# Changing a minibinder's side chains against a bacterial polyketide cyclase

The starting design was a helical minibinder of 64 residues, set against a bacterial polyketide cyclase. All structures and binding effects described here are computed predictions, and none were measured.

Target sequence: MKSVAVFLVSSFMLPAFAGPVQDANKKLVTDFYNMAFNDHKPTEAAKKYFGPKYIQHNPNVPNGAAAFYNYFEGHFKKNPQSKAIIYRTLADGDLVALHLNSKLNDKDPGRAIVDIFRVENGKIVEHWDVVQPVPEKTANGNTMFDGQNEK

Starting binder: MSLEEMEEMIKAGNASMSQMIAMFAALLEMLDEISEDDDEEERDLLYDLIEDLYEQMQDQQQQQ

A model of the two together, with the target as the first chain:
């Protein structure tokens, strides 16, 4: 038993390094995103989910929670049918990435977005994104999201 | 720069990216200064200008 105990400790280390924190962070970011962008409550979402800082890397947008909710309160007032359809949620370390289609309404093909958030102490504190308009035609016949367009 | 000057520059659609970024930040700050119970018409104007300006910035950035 004395020699075997070292081997068992090594086995426990492999499964413990990922999952619980990343799963919690994915849930937190997804809950934030749905509240802000699908319930159209960006001010409430920022108040609930943002930390004491919100560092913005979108080159057109100032830092801070106020820039976030002031823009989106107006945006959702003008676009009351807008929605975000999340296709993939990925986490690595303290980062969560969402892959989604942001649509102004059901007729809008949308904008493909990857949003990346950093989570610190259970709060969202930093954001990056890239945005690409969804084209009407593709070279491959697939959507940018859920695989093949069979129709 | 006054709100009226920003409105005219945004509607003309020929501001530089640097000018658009500065106006965007200024308009968002103005929203923080407006009372919710006052100036609903001015708040709606600010929302209109902010939306138009953001679309212009996105369009210019994607054409690069």
């Amino acid at each position: 038993m004395k020699s075997v105990a070292v081997f068992l400790v090594s086995s426990f280390m492999l499964p413990a390094f990922a999952g619980p924190v990343q799963d919690a962070n994915k849930k937190l970011v997804t809950d934030f995103y749905n509240m802000a962008f699908n319930d159209h409550k960006p001010t409430e979402a920022a108040k609930k989910y943002f930390g004491p800082k919100y560092i913005q890397h979108n080159p057109n947008v100032p830092n801070g929670a106020a820039a976030f909710y002031n823009y989106f309160e107006g945006h959702f007032k003008k676009n009351p049918q807008s929605k975000a359809i999340i296709y993939r949620t990925l986490a690595d370390g303290d980062l969560v990435a969402l892959h989604l289609n942001s649509k102004l309404n059901d007729k809008d093909p949308g904008r493909a977005i990857v949003d990346i958030f950093r989570v610190e102490n259970g709060k969202i504190v930093e954001h990056w994104d890239v945005v690409q308009p969804v084209p009407e035609k593709t070279a491959n016949g697939n959507t940018m999201f859920d695989g093949q367009n069979e129709k | 720069m006054s709100l009226e000057e920003m409105e005219e520059m945004i509607k003309a659609g020929n501001a530089s990216m640097s000018q658009m970024i500065a106006m965007f930040a200024a308009l968002l700050e103005m929203l923080d200064e407006i009372s919710e119970d006052d100036d609903e018409e001015e708040r709606d104007l600010l929302y209109d200008l902010i939306e138009d300006l953001y679309e212009q910035m996105q369009d210019q950035q994607q054409q690069q």

The binder met the target with its second and third helices. From the second, Phe24 and Leu28 lay across the target's Asn60–Pro62 loop and the helix bearing Asn70 and Tyr71. The third ran past the target's Lys77, Lys78 and Tyr71, ending near Pro133.

## I21R

The first variant, I21R, was predicted to bind more strongly than the starting design. Ile21, on the binder's second helix, had only grazed the target's Pro59 and Asn60. Arginine packed against both and hydrogen-bonded to Asn60 and the backbone of Pro59. Its long reach and hydrogen-bond donors probably suited this polar loop. The change was kept.

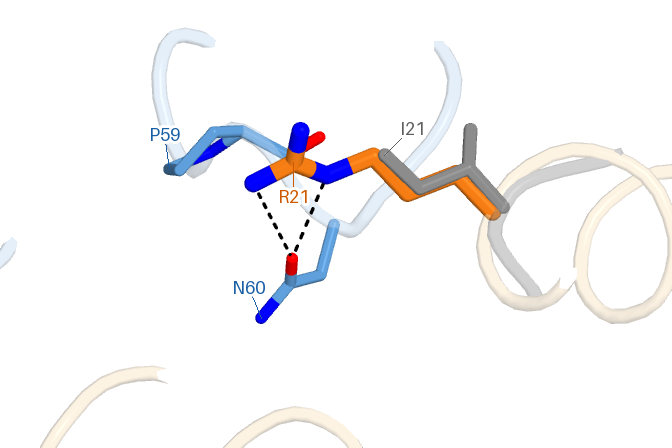
I21R beside the target's Pro59 and Asn60, with the old side chain in gray, the new one in orange and target residues in blue. Throughout, dashed lines are the polar contacts of just the one model drawn; the text goes by what most predictions agree on, which may be fewer bonds.

## Q58F

Introducing Q58F gave tighter predicted binding than the best design so far. Gln58, on the binder's third helix, had hydrogen-bonded to the target's Arg111. Phenylalanine instead packed against Arg111, Val131 and Pro133, a patch where a flat, nonpolar ring could plausibly cover more surface. Salt bridges also appeared from the binder's Glu55 to Arg111 and Glu40 to Lys77. Q58F was carried forward alongside I21R.

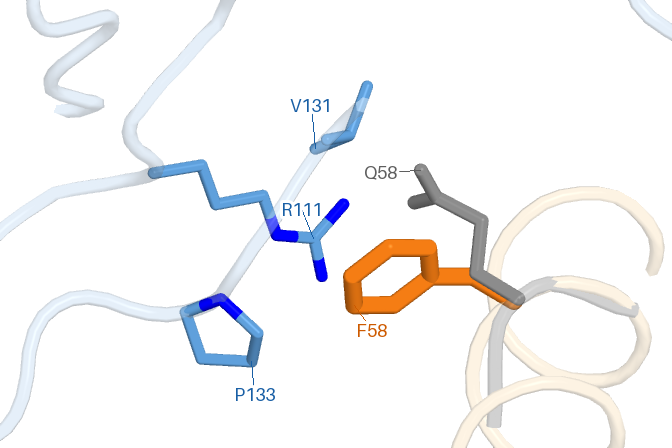
Q58F with the target's Arg111, Val131 and Pro133.

## Y54F

For Y54F, the prediction was no change from the best design so far. Both rings packed against the target's Tyr71 from the third helix, suggesting that the hydroxyl of the binder's tyrosine added little. Glu40 lost its salt bridge to the target's Lys77 without evident cost. Tyr54 stayed.

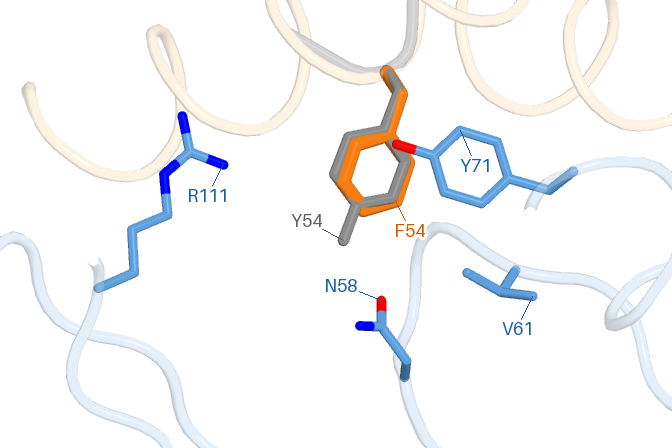
Y54F among the target's Asn58, Val61, Tyr71 and Arg111.

## Q62L

The Q62L variant was expected to bind about as strongly as the best design so far. Near the end of the binder's third helix, leucine rested on the target's Pro133 as glutamine had. A more hydrophobic side chain apparently offered nothing extra there, and it was not adopted.

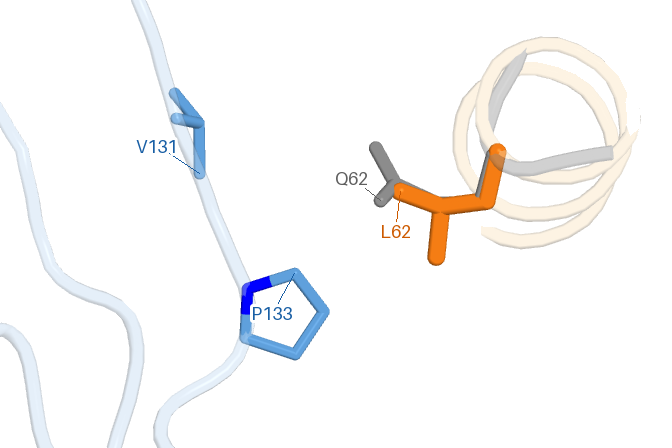
Q62L near the target's Val131 and Pro133.

## A25V

With A25V introduced, modelled binding held steady. Ala25, on the second helix, had just brushed the target's Pro62, whereas the larger valine packed against it. The added contact was perhaps too small to matter, and alanine remained.

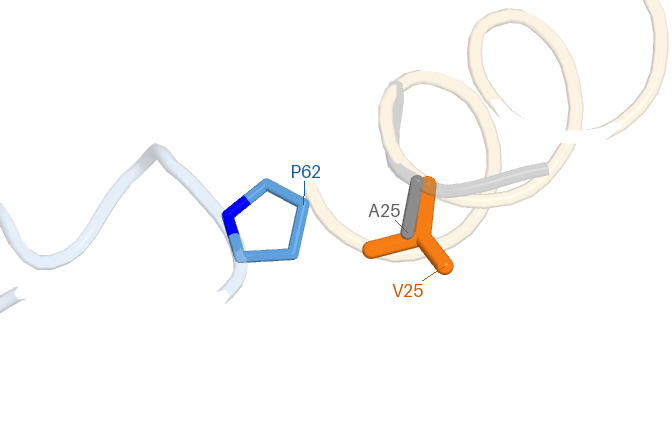
A25V next to the target's Pro62.

## L28I

L28I left predicted binding essentially unchanged. Leu28, on the second helix, had packed against the target's Pro62, Ala67, Asn70 and Tyr71, and isoleucine kept all but Pro62. The binder's Phe24 lost contact with Asn60, while its Asp32 gained a hydrogen bond to Tyr69. These shifts may have balanced out, and leucine was retained.

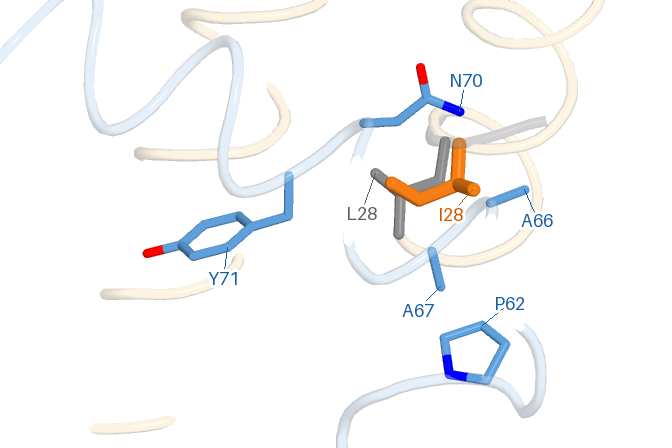
L28I with the target's Pro62, Ala66, Ala67, Asn70 and Tyr71.

## L31M

The L31M variant was computed to bind about as well as the best design so far. Methionine, similar in size to leucine and more flexible, made the same contact from the second helix to the target's Asn70. The two seemed interchangeable, so Leu31 stayed.

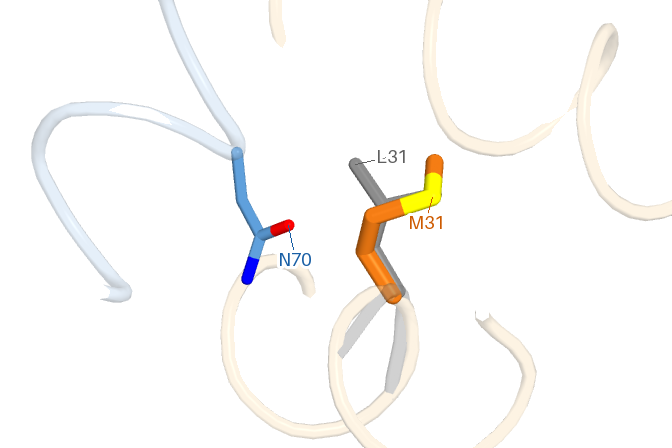
L31M beside the target's Asn70.

## E40S

Introducing E40S made no appreciable difference to predicted binding. Glu40, on the third helix, had formed a salt bridge with the target's Lys77, while the short, neutral serine made no lasting contact. The bridge was probably dispensable, perhaps because the binder's Asp44 also paired with that lysine. Serine was not carried forward.

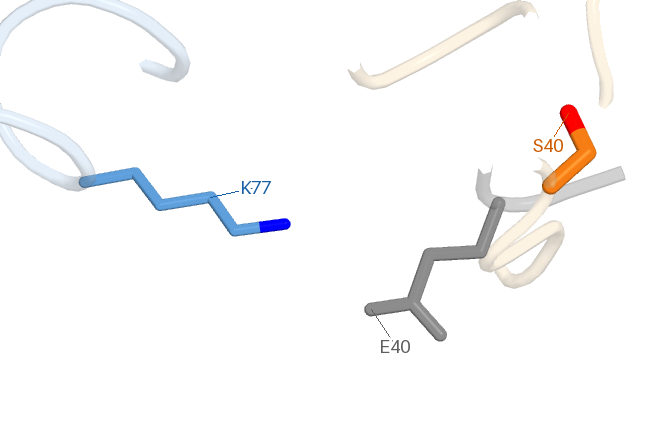
E40S and the target's Lys77.

## Y54I

For Y54I, the prediction was a step back from the best design so far. Isoleucine still packed against the target's Tyr71, but the binder's Glu51 lost its hydrogen bond to that residue, and Tyr47 gained contact with Lys78. Since phenylalanine had been tolerated, a broad aromatic ring likely fitted against Tyr71 better than a branched aliphatic chain. Tyr54 was kept.

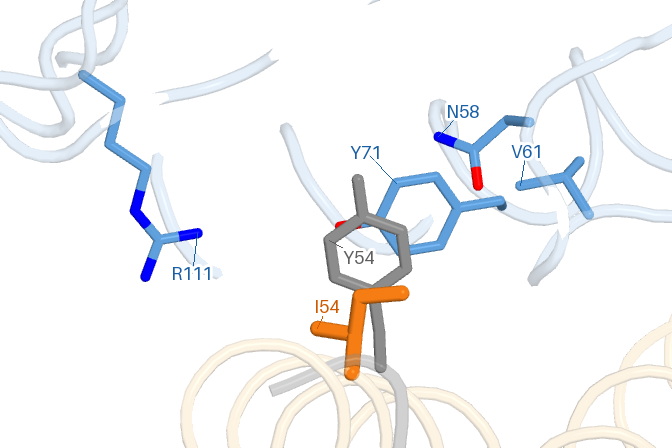
Y54I among the target's Asn58, Val61, Tyr71 and Arg111.

## E51D

The E51D variant was predicted to match the best design so far. Glu51, on the third helix, had hydrogen-bonded to the target's Tyr71 and His75 and packed against His75 and Lys78. The shorter aspartate lost Tyr71, kept the His75 hydrogen bond and formed a salt bridge with Lys78. The binder's Glu40 and Asp48 both lost their salt bridges. The charges seemed to rearrange without net benefit, and Glu51 remained.

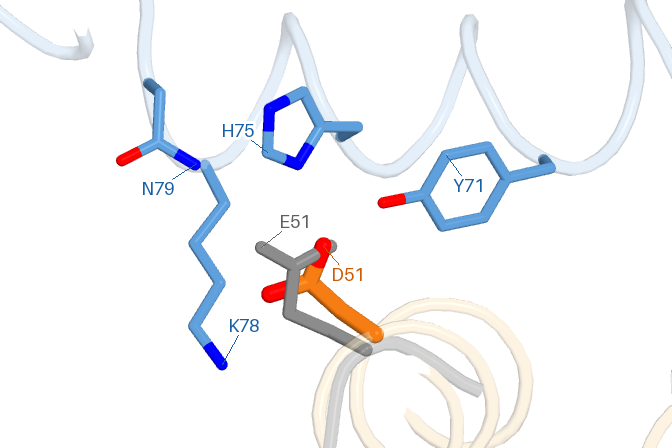
E51D with the target's Tyr71, His75, Lys78 and Asn79.

## L31F

With L31F introduced, modelled binding loosened. Phenylalanine packed against the target's Asn70, as leucine and methionine had, but the binder's Phe24 lost contact with Asn60. That loss had been tolerated with L28I, so the contacts do not explain the decline. The rigid ring may simply have been too bulky, and the change was dropped.

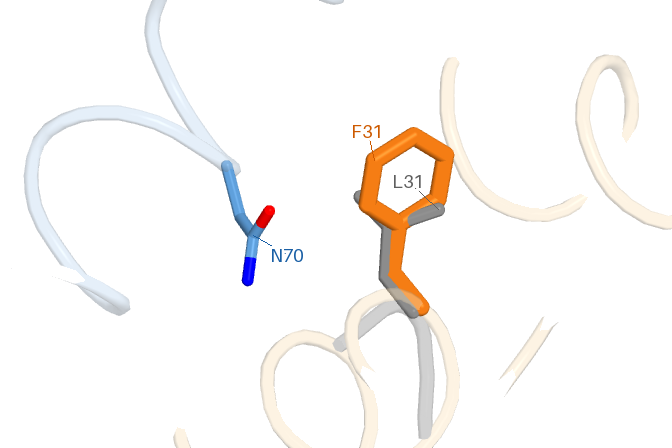
L31F beside the target's Asn70.

## F58N

F58N set predicted binding back from the best design so far. The binder's Phe58 had covered the target's Arg111, Val131 and Pro133, whereas asparagine only skimmed Asn60. The salt bridge from Glu55 to Arg111 also disappeared. A short, polar side chain apparently could not reach the patch, so Phe58 stayed.

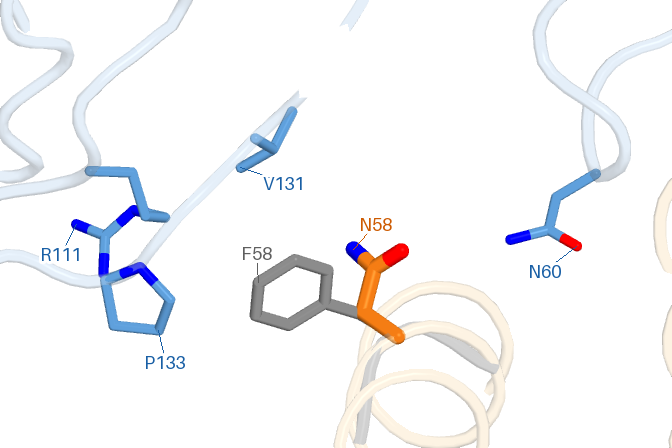
F58N with the target's Asn60, Arg111, Val131 and Pro133.

## E51V

The E51V variant was expected to bind about as strongly as the best design so far. Valine gave up glutamate's hydrogen bonds and made only glancing contact with the target's Tyr71, Gly74, His75 and Lys78. The binder's Glu40 again lost its salt bridge. Together with E51D, this suggested that the hydrogen bonds added little, perhaps because water could satisfy the same groups. Valine was not adopted.

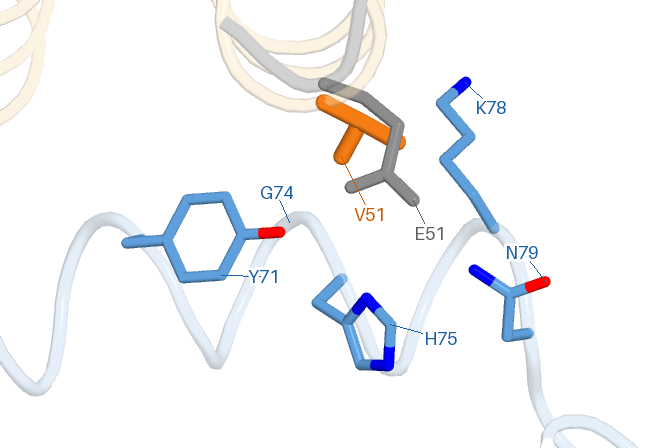
E51V near the target's Tyr71, Gly74, His75, Lys78 and Asn79.

## D32T

Introducing D32T left computed binding level. On the second helix, threonine hydrogen-bonded to the target's Asn70 as aspartate had, and the backbone of the binder's Leu28 picked up a hydrogen bond to Asn70 too. A negative charge seemed unnecessary for this neutral partner, but with no gain, Asp32 remained.

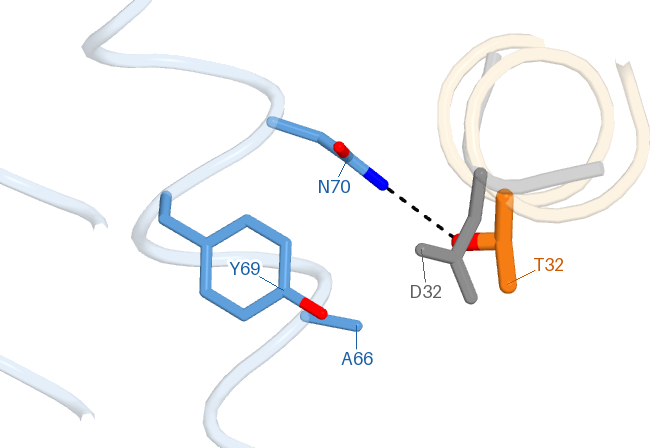
D32T with the target's Ala66, Tyr69 and Asn70.

## Y47K

For Y47K, predicted binding was on a par with the best design so far. Tyr47, on the third helix, had lain against the target's Glu73, Gly74 and Lys77. Lysine packed against Asn70 and Glu73 and formed a salt bridge with the latter. The binder's Asp48 gained contacts with Lys78 and Phe24 shifted from Asn60 to Ala67, while Arg21 lost its packing on the target's loop. Gains and losses possibly cancelled, and tyrosine was kept.

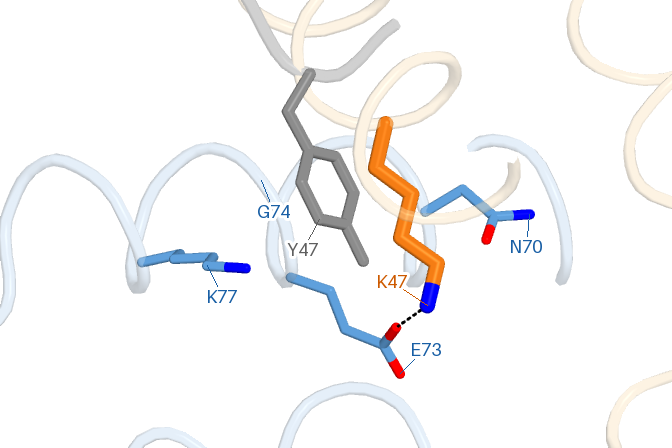
Y47K with the target's Asn70, Glu73, Gly74 and Lys77.

## F58T

The F58T variant was predicted to bind more weakly than the best design so far. Like asparagine, threonine left the target's Arg111, Val131 and Pro133 and only brushed Asn60, and the binder's Glu55 lost its salt bridge. This again pointed to a need for a large side chain, and the change was discarded.

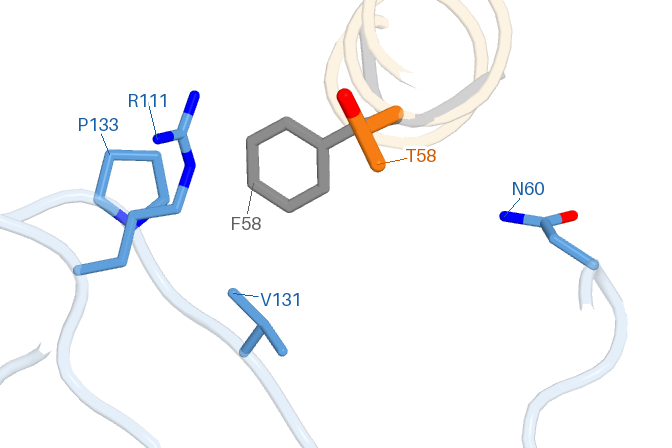
F58T with the target's Asn60, Arg111, Val131 and Pro133.

## The final design and what the target favors

The best design overall combined I21R and Q58F. It was predicted to bind far better than the start, with a confidently modelled interface.

Final binder: MSLEEMEEMIKAGNASMSQMRAMFAALLEMLDEISEDDDEEERDLLYDLIEDLYEQMFDQQQQQ

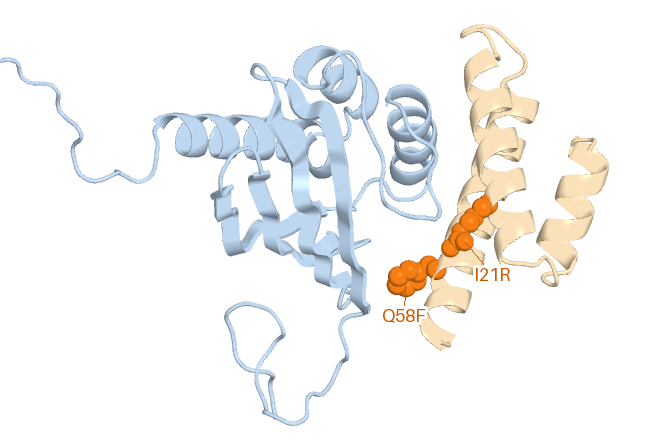
The final complex, with the target in pale blue, the binder in pale orange and the side chains changed by I21R and Q58F as orange spheres.

The predictions favor a long hydrogen-bond donor, arginine, at binder position 21, facing the target's Pro59 and Asn60. They favor phenylalanine at binder position 58, covering the target's Arg111, Val131 and Pro133, and an aromatic ring at position 54 against Tyr71. Between these sites, the binder's Phe24 and Leu28 supplied hydrophobic packing around the target's Pro62 and Tyr71, although Phe24 was never varied.

Binder position 31 accepted leucine or methionine, and positions 32, 40, 47 and 51 tolerated changes of charge. Extra hydrophobic character at 25 or 62 brought no predicted gain. The predictions argue against short polar side chains at binder position 58, isoleucine in place of the ring at 54, and a bulky phenylalanine at 31.